The binder covered a patch of strands and neighbouring loops on copper resistance protein C, from unclassified Methylothermaceae. Small and aliphatic side chains lay among several arginines there, making a partly greasy, positively charged surface. All structures and binding changes described here were computed from predicted interfaces, not measured.

Target sequence, possibly one domain of the protein: MRKSLLTGVLILFSQAVWSHAILVEAEPGDNQHLAKPPKQIKLRFDAAIGKRYLALAVIDKDRHRVDAGDASRDFLDPSIVTATLASPLRPGEYLVRYRVQSADGHIVTGRYRFIVGEQP

Starting minibinder: QEDEDYDLTFAIIYAQDVIKKANEQGQISAEEIKEAIDYVKFFLKEEENPEAIRILREILEELKRAYARAQ

The binder's first helix lay across target A55, A57, I59 and L95, while its second reached R52, Y53 and R99. Every swap was in the binder and was judged against the parent sequence, the best design so far.

## Round 1: D7L, I13L, E35N

In the first helix, D7 formed salt bridges with target R97 and R111, and I13 leaned on R65; in the second, E35 paired with R99. Computed binding fell sharply, and the swaps were dropped. No reliable pose emerged. Removing two acids from an arginine-rich interface may have hurt, but no swap was isolated.

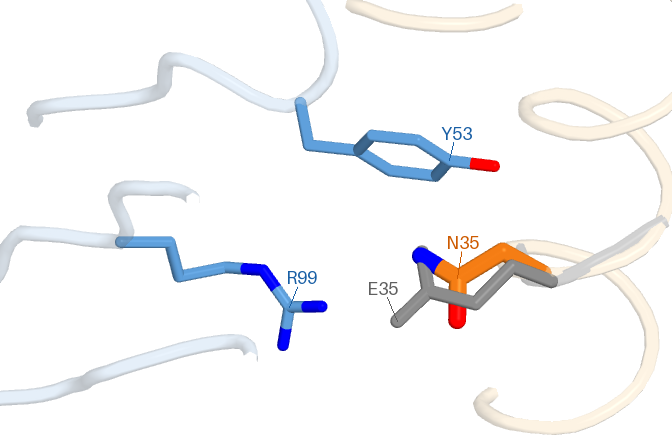
E35N overlaid on the earlier pose near target Y53 and R99, with the old side chain gray, the new orange and target residues blue. These views use one predicted model apiece and draw its polar contacts as dashes; some don't hold up in repeat predictions, and the text doesn't count them.

## Round 2: T9S, E32D

T9 touched target I59 and R63. E32 lay against R52 and Y53, pairing with the arginine and hydrogen-bonding to the tyrosine's backbone. The predicted loss was large, and the parent stayed. The variant could not be placed with confidence; either shortened side chain might have fallen short of its partners.

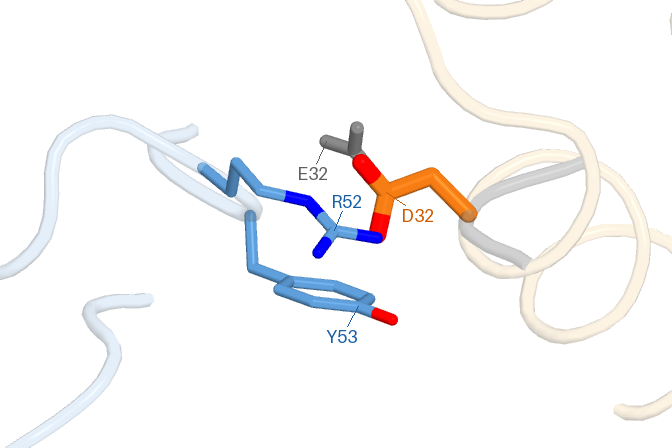
E32D overlaid on the earlier pose beside target R52 and Y53.

## Round 3: D5K, E32S

D5 rested against target R63 in a salt bridge, and E32 held R52 and Y53. This pair was predicted to diminish binding greatly and was discarded. Again the pose was uncertain. Lysine could repel R63, and serine lacked glutamate's charge and reach, so either might have been responsible.

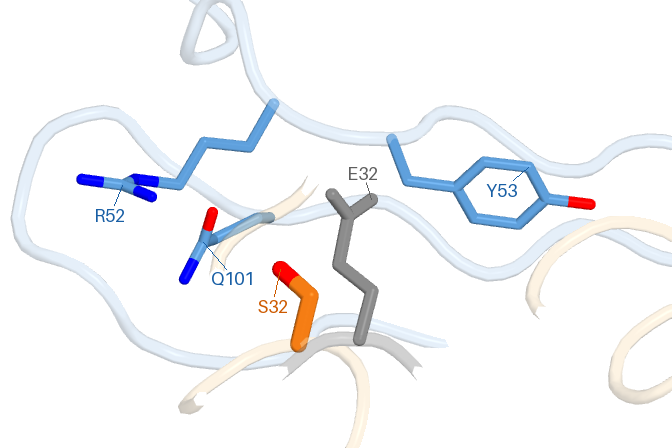
E32S with target R52, Y53 and Q101.

## Round 4: T9E

An acid replaced the threonine beside target I59 and R63. Computed binding went down, leaving the parent in place. E9 bridged to R97, but the pose shifted: binder Y6 left I59 and R63, and D7 lost R111. New contacts from the second helix apparently could not compensate.

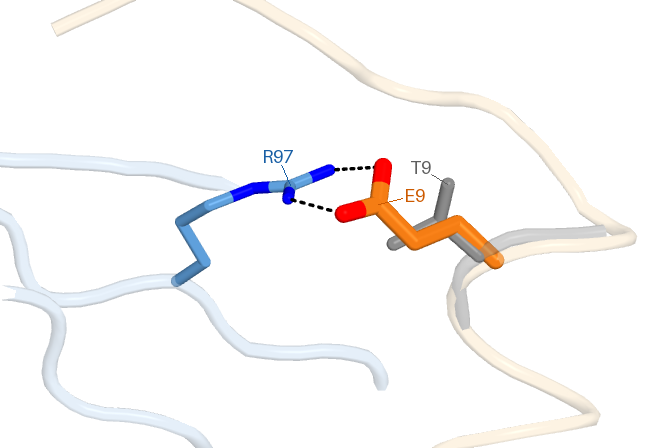
T9E near target R97, with the old binder overlaid on the new pose.

## Round 5: Q1N

Q1, at the binder's flexible tip, had no lasting target contact. The swap brought a predicted gain and entered the parent sequence. N1 made no lasting contact either, so the interface offered no explanation.

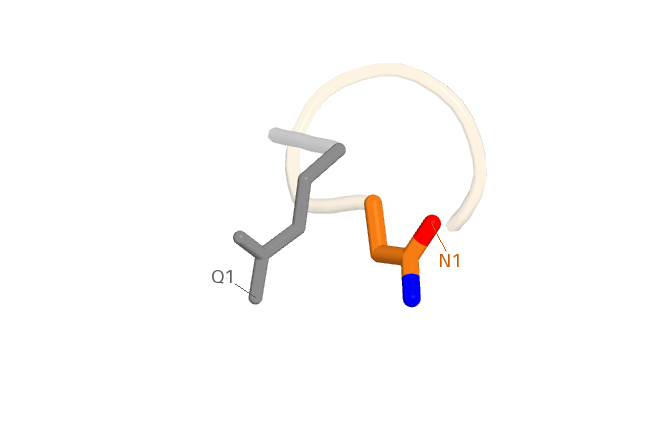
Q1N, with no target residue close enough to draw.

## Round 6: Y14I

Y14, in the first helix, lay against target A55 and R99. Computed binding dropped steeply, and tyrosine was retained. Isoleucine kept A55 but missed R99, while binder F10 moved off I59 and D7 lost R111. A short, nonpolar side chain probably could not engage R99 from here.

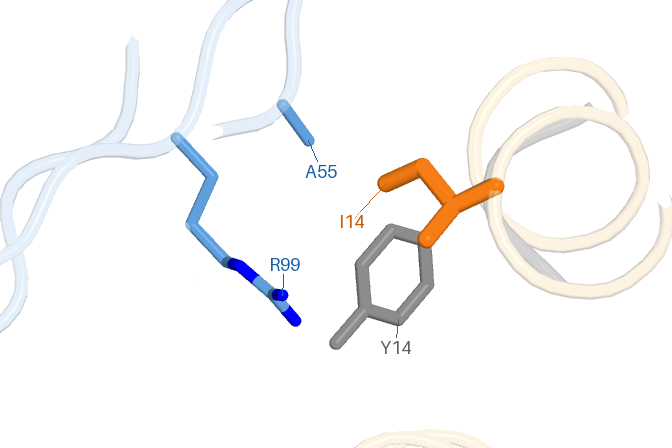
Y14I with target A55 and R99.

## Round 7: D5E, E31D

D5 paired with target R63, and E31, in the second helix, with R52. Together the swaps were predicted to boost binding, and both were kept. E5 preserved the packing and salt bridge with R63, whereas D31 gave up R52 and only grazed Y53. These contacts did not account for the result.

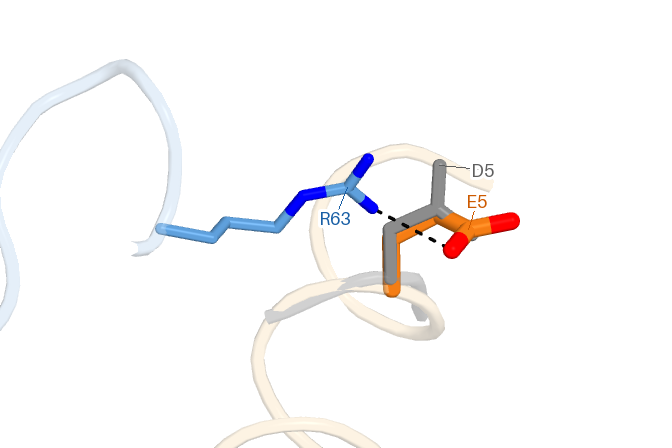
D5E beside target R63.

## Round 8: E4K, Q27D, K34L

E4 in the first helix, Q27 in the connecting loop and K34 in the second helix all lacked stable target contacts. Computed binding went up, making this the parent sequence. D27 formed a salt bridge with target R52, while K4 and L34 stayed unengaged. The bridge may have helped, but its share was not isolated.

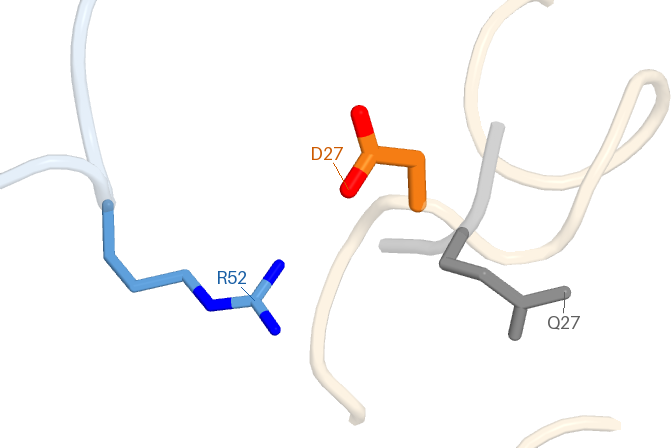
Q27D beside target R52.

## Round 9: T9L, Y14I

T9 sat against target I59 and R63, and Y14 against A55 and R99. A large predicted loss ruled out the pair. L9 kept threonine's partners, but I14 again missed R99, and binder Y6 lost I59 and R63. The resemblance to round 6 suggested that Y14I contributed.

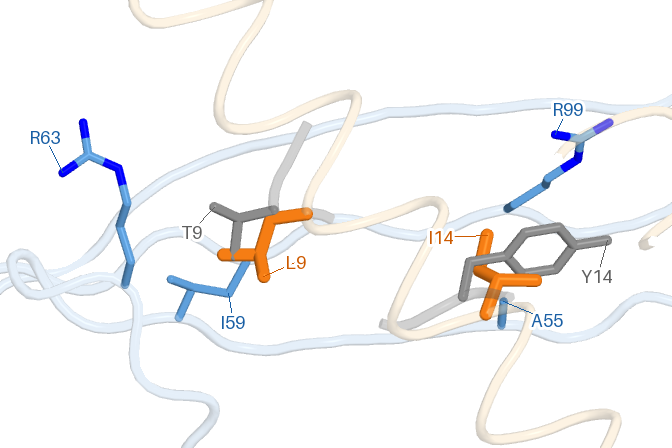
T9L and Y14I with target A55, I59, R63 and R99.

## Round 10: T9L, E35D

T9 adjoined target I59 and R63, while E35 touched Y53 and paired with R99. Predicted binding diminished, and neither swap was adopted. Both new residues kept those partners, yet binder F10 lost I59 and L95, and Y39 lost its hydrogen bond to R97. The swaps may have subtly unseated their neighbours.

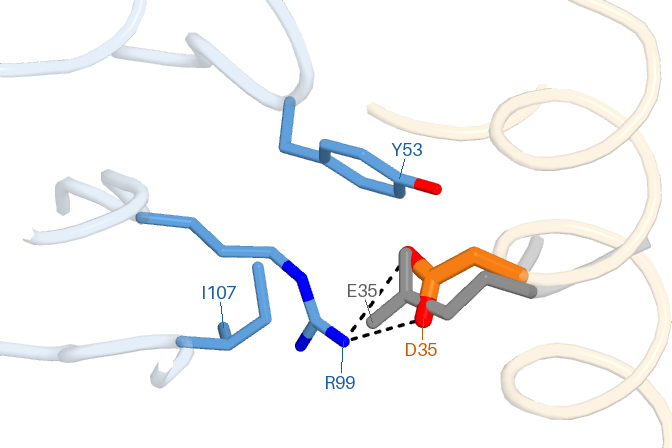
E35D with target Y53, R99 and I107.

## Round 11: T9L

Leucine alone now replaced the threonine facing target I59 and R63. The result was a predicted loss, so T9 stayed. L9 touched the same residues, leaving the cause unclear; threonine's compact, branched shape may simply have fitted better. E35D was thus not needed for a loss like the previous round's.

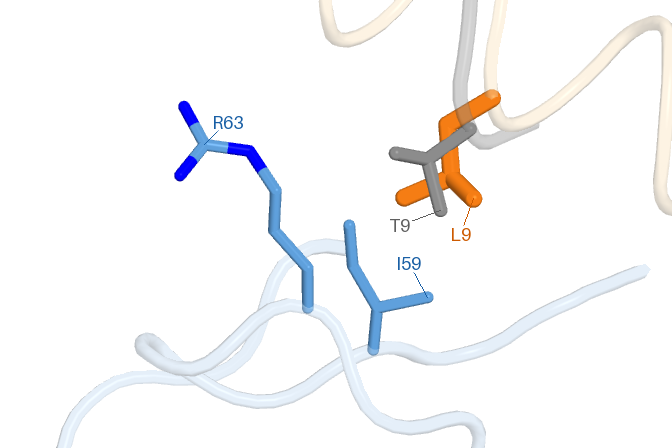
T9L between target I59 and R63.

## Round 12: Y14E, E35F

Y14 contacted target A55 and R99, and E35 touched Y53 and bridged to R99. Computed binding rose, and both swaps joined the parent sequence. E14 kept A55 and formed salt bridges with R97 and R99. F35 lay against Y53 and R99, and binder Y39 gained a hydrogen bond to R99.

In effect, acid and ring traded places, so R99 still had both a countercharge and an aromatic neighbour. This arrangement probably suited the arginines better, though neither swap was tested alone.

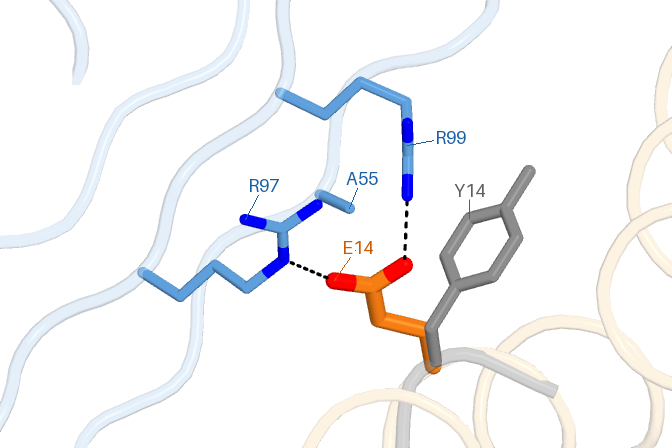
Y14E with target A55, R97 and R99.

## Round 13: F10Y

F10 nestled among target A57, I59, L95, R97 and R111. Adding a hydroxyl was predicted to diminish binding, and the swap was declined. Y10 hydrogen-bonded to the L95 backbone but no longer packed against L95 or R111. Binder D3 also lost R111, although D7 gained R97. The new bond probably did not repay burying a polar group and disturbing the fit.

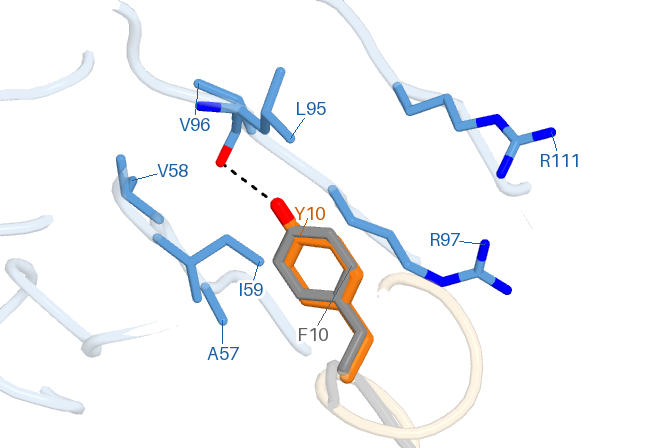
F10Y among target A57, V58, I59, L95, V96, R97 and R111.

## Round 14: Y39F

Y39, in the second helix, hydrogen-bonded to target R97 and R99 and rested on R99. Computed binding was essentially unchanged, and the parent was kept. F39 had no persistent contact, and binder E5 lost its bridge to R63. These polar links apparently added little, perhaps because water could replace them.

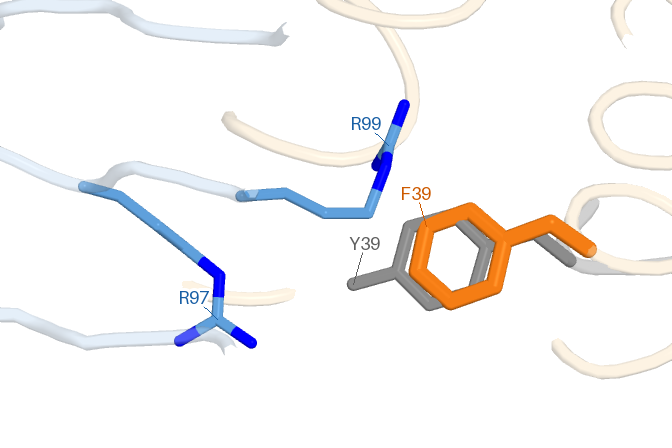
Y39F near target R97 and R99.

## Round 15: T9Y, F10Y

T9 met target I59 and R63, next to F10 in its hollow around A57, I59 and L95. Predicted binding went far down, and the pair was set aside. The tyrosines hydrogen-bonded to the R63 and L95 backbones respectively, but Y10 again lost packing with L95 and R111. The predicted loss exceeded that of F10Y alone, suggesting that position 9 tolerated a bulky ring poorly.

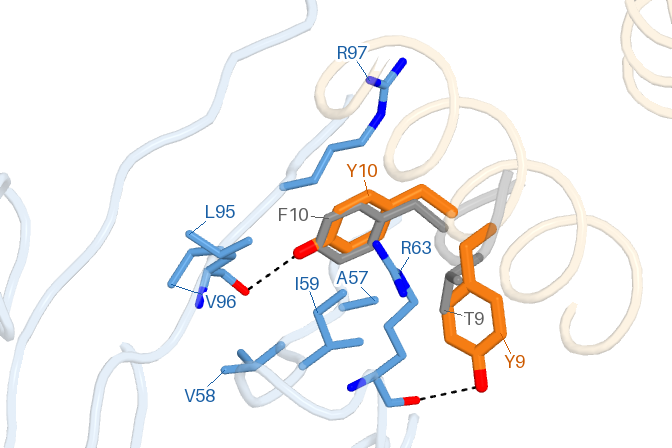
T9Y and F10Y with target A57, V58, I59, R63, L95, V96 and R97.

## Round 16: D27N, D31E

D27 held target R52 through a salt bridge and a backbone hydrogen bond, while D31 brushed Y53. Computed binding held about level, and the parent stood. N27 lost its hold, E31 still only brushed Y53, and binder Y39 lost its hydrogen bond to R99. The D27 bridge seemed dispensable, unless the swaps offset each other.

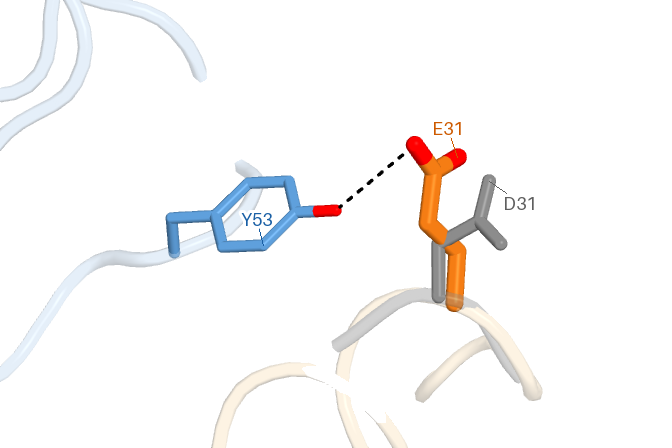
D31E near target Y53.

## What the target favored

The best design came from round 12 and carried Q1N, E4K, D5E, Y14E, Q27D, E31D, K34L and E35F. Its interface was confidently modelled, with a large predicted gain over the start.

Final sequence: NEDKEYDLTFAIIEAQDVIKKANEQGDISADEILFAIDYVKFFLKEEENPEAIRILREILEELKRAYARAQ

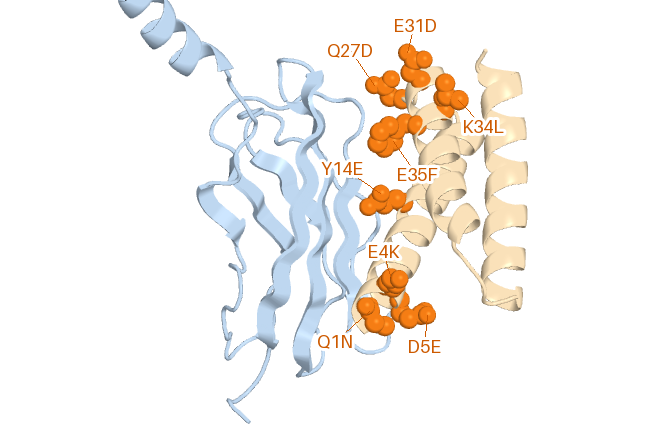
The final complex, with the target pale blue, the binder pale orange and changed side chains as orange spheres.

The predictions favored a close-fitting nonpolar centre bordered by acids. Binder F10, with Y6 nearby, covered the target's I59 and L95, and compact T9 was preferred to every replacement tried. Around them, binder D3 and D7 met target R111, E5 met R63, D17 met R65 and E32 met R52, though none was tested alone. The favored arrangement near target R97 and R99 combined an acid at binder position 14 with an aromatic ring at 35.

The predictions argued against extra bulk or charge at position 9, a hydroxyl on F10, isoleucine at 14 and, less certainly, shortening E32. The polar contacts of Y39 and D27 appeared more negotiable, and new hydrogen bonds or salt bridges brought no predicted gain when they came at the expense of the central packing.